The starting design is a helical minibinder of 91 residues, set against an HTH marR-type domain-containing protein from an unclassified Aeromicrobium. All structures and outcomes described here are computed predictions, not experimental findings.

Target sequence: MEPLGLLPREGAALLVLRSHGELTQARLGHHLGVDANTLVMILKKLESRGLVERRRDPVDRRRHLVGITVEGDDLRSQVDAAVEQVEARLLRRLDEDEMVTLRELLFLVDDVVGRHRRLAEDP

Starting binder sequence: NLFEEIREAIESSPDPEEALKTIEKILEEAVKDSEDPLEVALEAIIGLTKFVKHGVSEEDIAEVLVKVFGPEILEEAINKLFAAAFSSSSQ

The two are predicted to dock like this:
Amino acid sequence: MEPLGLLPREGAALLVLRSHGELTQARLGHHLGVDANTLVMILKKLESRGLVERRRDPVDRRRHLVGITVEGDDLRSQVDAAVEQVEARLLRRLDEDEMVTLRELLFLVDDVVGRHRRLAEDP
Amino acid sequence: NLFEEIREAIESSPDPEEALKTIEKILEEAVKDSEDPLEVALEAIIGLTKFVKHGVSEEDIAEVLVKVFGPEILEEAINKLFAAAFSSSSQ
């Protein structure tokens, strides 16, 4: 049962785009702390669900801007409600360095979860 | 409380492997005593984030978390924490 049908890093991408507006792929990847290949996979999923869109940067047509859609913002608002509950109880216990550690740990846990799911689906 | 148990396990056990075993037992008991394993998972991740820097690797912590809670509970917990961690302070 998936609450929103998104992987954690996909939900984080929506939050970053809402907070910062349109960003180049490079800047979005920097905010998320993921490499270019991982970001392409995140964006393909989000685009396929109509949650983000890409368009050429009018200033530099060799690159694209990524933006959140109305549908993406609606899904993000459901995430915001959960965030307020977690912030009120848990996250205020962490300083800025501990927040960096949390983000790193969350990516590692996501990777480990994925490995355990693949082992359970042995071909 | 779970935070104090995690802190004591890390501080009283200078050997990272022993600390991990103690943490695993603490988490298993917390899940057993709780009607809400998602809440236990959220608190465990935050507590481990706060105290783990004393020589315990983050990768080992991630393996313990998946072992104790399973992939389904942990996926839900990290969804909530990812959202919060990336929306906090833009300054």

The binder lays its third, fourth and fifth helices against a largely helical, leucine-rich surface. Helix 3 covers the target's Leu90, Leu94 and Leu102, helix 4 follows its Leu105, Leu108 and Val112, and helix 5 runs from its Val109 and Leu106 toward Pro8 and Ala12. Salt bridges join the binder's Lys50, Glu63 and Glu75 to the target's Glu98, Arg115 and Arg117, respectively. Each variant is compared with the parent sequence, meaning the best design up to that point, and mutations always refer to the binder.

The first variant combines Ala83Met, Ala85Leu and Ser87Met in helix 5. Ala83 and Ser87 only graze the target around Leu15 and Val83, while Ala85 makes a backbone hydrogen bond to its Arg103. The result is a predicted gain, and all three mutations enter the parent sequence. Both methionines rest on the target's Val83, and Leu85 lies among its Leu91, Met99, Leu102 and Arg103. Larger nonpolar side chains probably fill space that the small ones left open, though no one mutation can be given the credit.

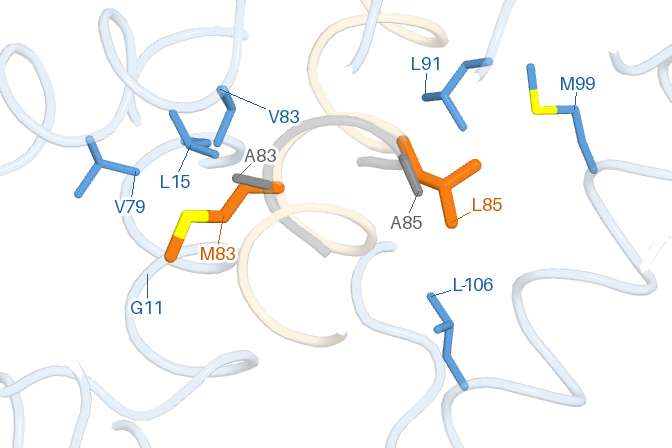
Ala85Leu and Ala83Met near the target's Val83, Leu91 and Met99, with old side chains in gray, new ones in orange and target residues in blue. These views use one predicted model apiece and draw its polar contacts as dashes; only those that persist from model to model count as bonds in the text.

Ile61Ala shortens a helix 4 side chain that leans on the target's Leu105. The prediction is essentially unchanged, and the parent sequence stands. Alanine hardly reaches Leu105, but the binder's Leu65 now meets it, which may make up for the missing bulk.

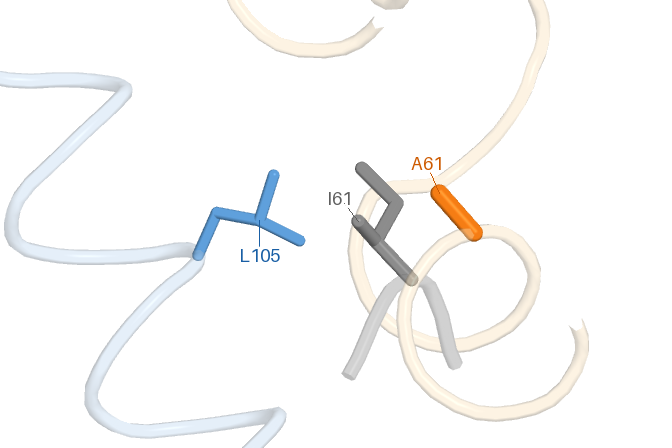
Ile61Ala beside the target's Leu105.

Gln91Tyr alters the binder's terminal residue, which has no lasting contact with the target. Neither a gain nor a loss is predicted, so glutamine stays. The tyrosine reaches the target's Ser19, but a contact from a presumably mobile chain end seems to count for little.

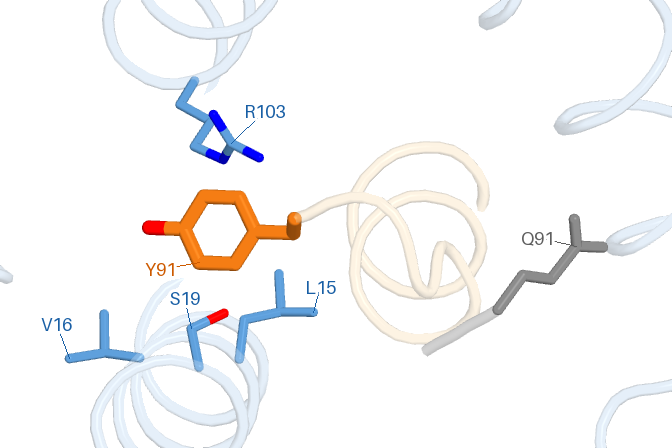
Gln91Tyr near the target's Leu15, Val16 and Ser19, with the old binder overlaid on the new pose.

In the loop after helix 3, Val52Leu lengthens a residue that just brushes the target's Thr101. This variant comes out level with the parent sequence and is set aside. Leucine sits more fully against Thr101, apparently too small an addition to matter.

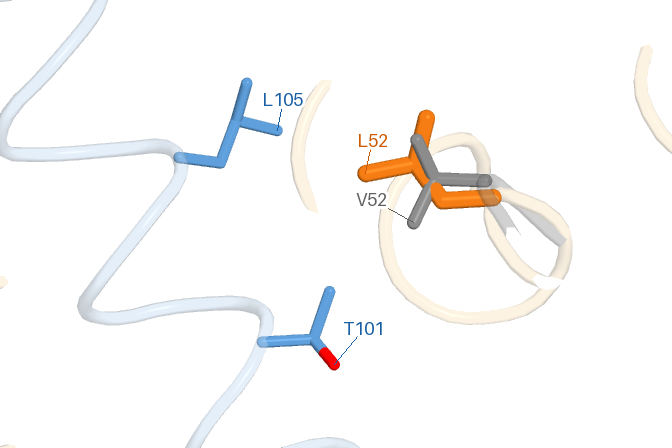
Val52Leu by the target's Thr101 and Leu105, with the old binder overlaid on the new pose.

Phe86Gly removes a helix 5 ring that touched the target in the starting design but has no steady partner in the parent sequence. The prediction holds steady, and the mutation is not adopted. Glycine makes no stable contact either, suggesting that the ring contributes little in this background.

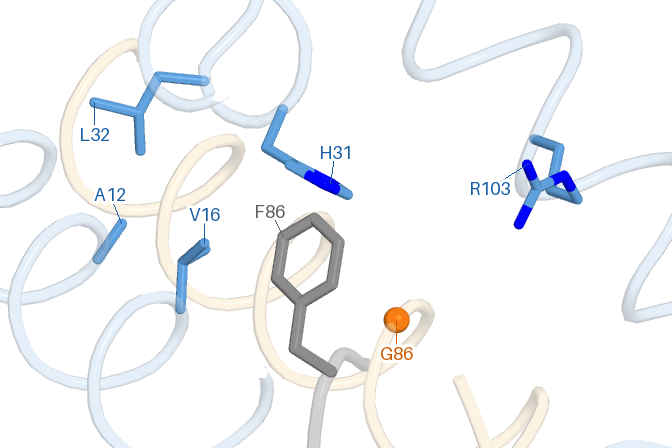
Phe86Gly near the target's Ala12, Val16, His31 and Leu32.

Asn79Met replaces a helix 5 residue lying against the target's Pro8. No appreciable change is predicted, and asparagine remains. Methionine finds no regular partner, so the original contact looks dispensable.

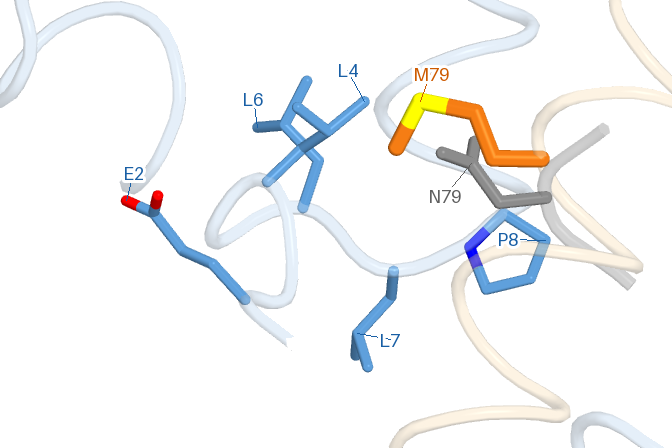
Asn79Met near the target's Leu6, Leu7 and Pro8.

Glu59Lys reverses a charge in helix 4, where the glutamate of the parent sequence pairs with the target's Arg115. The outcome is a predicted tie, leaving Glu59 in place. The salt bridge disappears and lysine merely skims the target's Leu108. That ion pair is probably minor, since it also vanishes without cost in the Ile61Ala and Gln91Tyr variants.

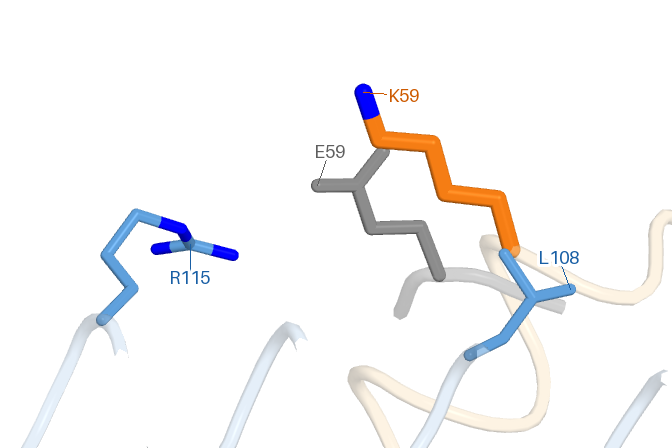
Glu59Lys with the target's Leu108 and Arg115.

Another variant joins Thr49Phe, Phe82Glu and Gln91His. Thr49, in helix 3, nestles among the target's Leu94, Glu98, Thr101 and Leu102; Phe82, in helix 5, touches its Pro8, Leu106 and Phe107; and Gln91 is free. Together they give a predicted loss and are discarded. Phe49 extends to the target's Leu105, Glu82 keeps only Pro8, and His91 remains unengaged. Meanwhile the binder's Ile46 and Lys50 let go of the target's Leu94, and Lys50 loses its hydrogen bond to the backbone of Arg93. The ring at position 49 may wedge helix 3 away, although the three effects cannot be separated.

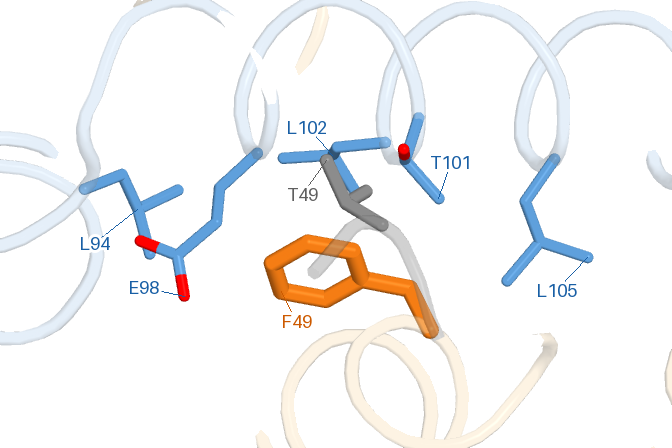
Thr49Phe among the target's Leu94, Glu98, Thr101, Leu102 and Leu105.

Phe86Val puts a small branched side chain in place of the loosely engaged helix 5 ring. Again the prediction scarcely moves, and the parent sequence is retained. Valine only just reaches the target's Val16. As with glycine, side-chain size here appears to make little difference.

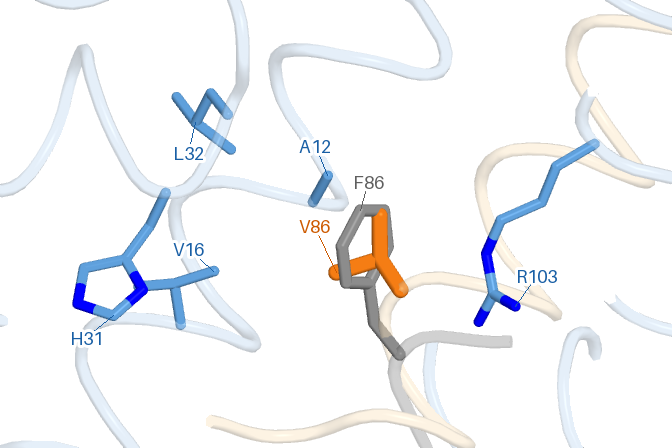
Phe86Val near the target's Ala12, Val16, His31 and Leu32.

Thr49Gln, Lys50Leu and Leu74Phe are made together. Thr49 occupies its niche by the target's Leu94 and Leu102. Lys50 touches that same Leu94, bonds to the backbone of Arg93 and pairs with Glu98, while Leu74, in helix 5, meets the target's Val109 and Val113. A large predicted loss follows, and none of the three is kept. The binder can no longer be placed reliably, so new contacts cannot be read. Leucine cannot make lysine's polar bonds, and the larger residues at 49 and 74 may crowd the interface, but the cause remains uncertain.

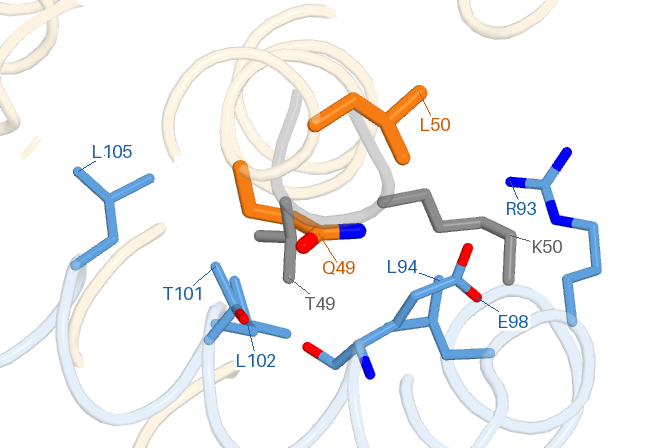
Thr49Gln and Lys50Leu with the target's Arg93, Leu94, Glu98 and Leu102.

The next variant carries Leu42Ile, Val66Thr and Pro71Arg. In helix 3, Leu42 lightly touches the target's Val86 and Leu90; in helix 4, Val66 rests on its Val112, Val113 and His116; and in helix 5, Pro71 grazes its Val113 and Arg117. The set brings a predicted loss and is dropped. Ile42 stays marginal and Arg71 lies on Val113, but Thr66 makes only faint contact, and the binder's Glu59 and Glu63 both lose their salt bridges to the target's Arg115. A hydroxyl facing valines, or a new positive charge near the target's arginines, could loosen this end of the interface, though neither is tested alone.

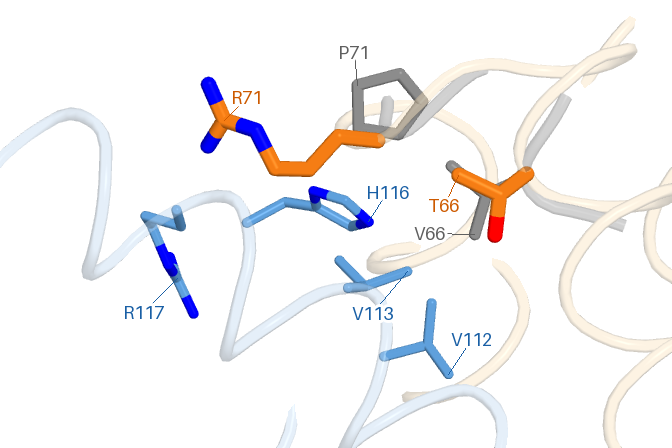
Val66Thr and Pro71Arg facing the target's Val112, Val113, His116 and Arg117.

Lys80Ile changes a helix 5 residue that has only glancing contact with the target's Ala82 and Val83. This mutation yields a large predicted gain and joins the parent sequence. Isoleucine settles on the target's Val86. The target's Met1 also comes into play, meeting the binder's Leu38 and Leu42 and forming a backbone hydrogen bond with the binder's Asp36. Replacing a charge with a compact hydrocarbon probably suits this nonpolar patch and may let the target's N-terminus close against the binder.

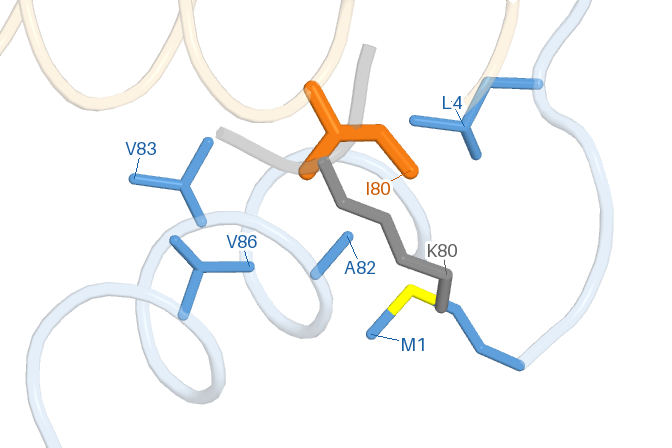
Lys80Ile near the target's Met1, Leu4, Ala82, Val83 and Val86.

Phe82Asp exchanges the helix 5 ring that contacts the target's Pro8, Leu106 and Phe107 for a short acidic group. A gain is predicted, and the aspartate is carried forward. It keeps only the Pro8 contact, while the binder's Leu85 regains the target's Leu91 and its Phe86 reaches the target's Arg9. These contacts do not fully explain the result, although removing bulk may let helix 5 seat differently. Glutamate here was part of a predicted loss, but with other mutations and an earlier parent sequence, so acidity itself need not have been the problem.

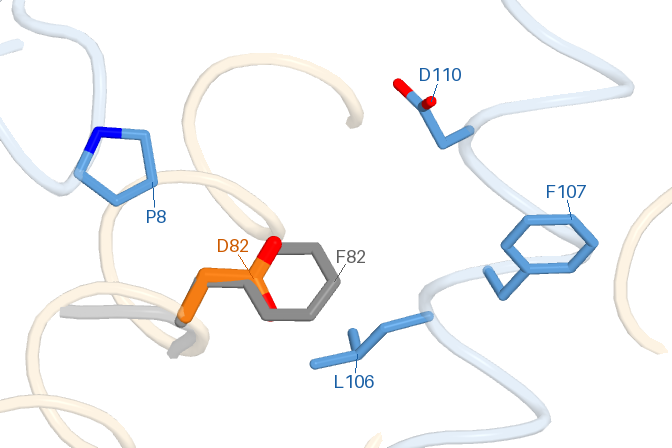
Phe82Asp with the target's Pro8, Leu106, Phe107 and Asp110.

Gln91Asn trims the binder's unengaged terminal residue. The predicted effect is negligible, and the parent sequence continues unaltered. Asparagine likewise finds no steady partner, consistent with a position outside the working interface.

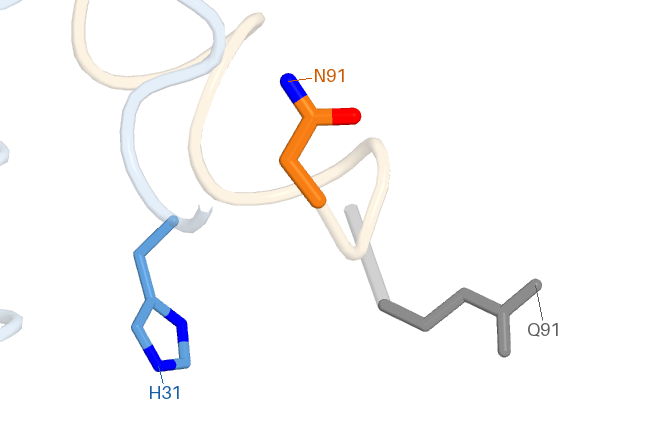
Gln91Asn near the target's His31, with the old binder overlaid on the new pose.

Thr49Val swaps a hydroxyl for a methyl group in the helix 3 residue surrounded by the target's Leu94, Glu98, Thr101 and Leu102. Variant and parent sequence are predicted to be on a par, so threonine stays. Valine preserves all these contacts. Size and shape seem to matter more than the hydroxyl, which fits, without proving, the idea that phenylalanine and glutamine were too large.

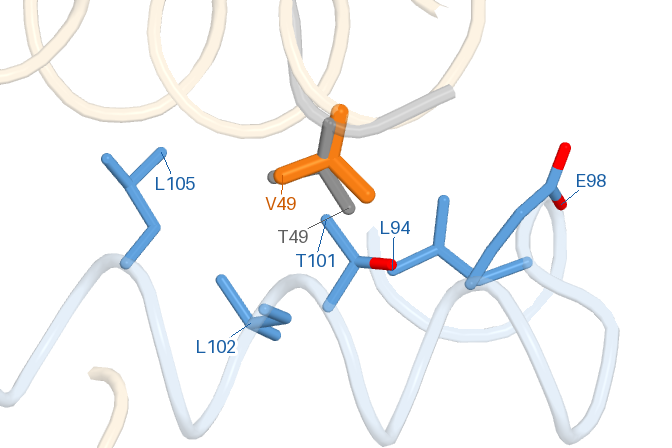
Thr49Val among the target's Leu94, Glu98, Thr101 and Leu102.

Val66His introduces a ring where helix 4 meets the target's Val112 and His116. The change is neutral in the prediction and is not taken up. Histidine keeps those neighbors and adds the target's Val113, and the binder's Glu63 forms a hydrogen bond with His116. Polarity is thus tolerated here, so if threonine contributed to the earlier loss, poor coverage of the surface is the likelier reason.

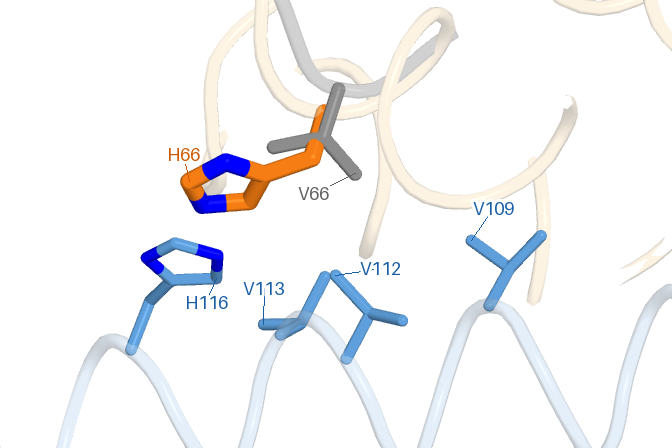
Val66His against the target's Val109, Val112, Val113 and His116.

Lys53Leu removes a charge from a loop residue with no stable target contact. The prediction stays where it was, and lysine is retained. Leucine also stays clear of the target, so its hydrophobic surface presumably has nothing to cover.

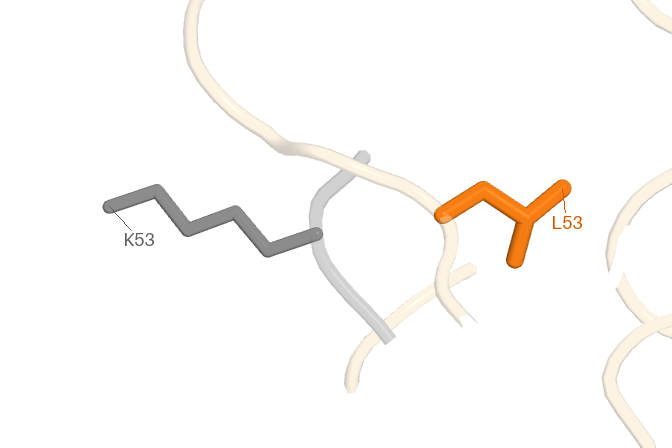
Lys53Leu, with the old binder overlaid on the new pose and no target residue near enough to draw.

The best design overall carries Lys80Ile, Phe82Asp, Ala83Met, Ala85Leu and Ser87Met, all in helix 5. It shows a large predicted gain over the starting design, and its interface is modelled with confidence.

Final binder sequence: NLFEEIREAIESSPDPEEALKTIEKILEEAVKDSEDPLEVALEAIIGLTKFVKHGVSEEDIAEVLVKVFGPEILEEAINILDMALFMSSSQ

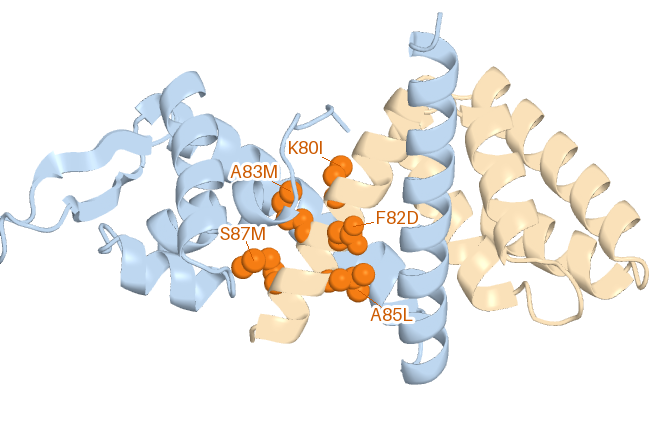
The final complex, with the target in pale blue, the binder in pale orange and side chains that differ from the start as orange spheres.

Against this target, the predictions favor nonpolar side chains along helix 5 wherever they face a nonpolar partner. The clearest case is isoleucine at binder position 80, against the target's Val86. Leu85, by the target's Leu91, Met99 and Leu102, and methionines at 83 and 87, which end up near its Pro8, Ala12 and Leu15, are supported as a group. Bulk is not favored everywhere, since position 82 does better with aspartate than with phenylalanine.

Elsewhere, the predictions favor preserving the existing fit: a small branched residue at binder position 49, Lys50 with its bonds to the target's Arg93 and Glu98, Leu74 against its Val109, and valine or histidine at 66 to cover its Val112 and His116. Larger residues at 49 and 74, removal of Lys50, threonine at 66 and arginine at 71 warrant caution, though each appears only within a combined predicted loss. Little is expected from adding hydrophobic residues to the loop after helix 3 or to the binder's tail.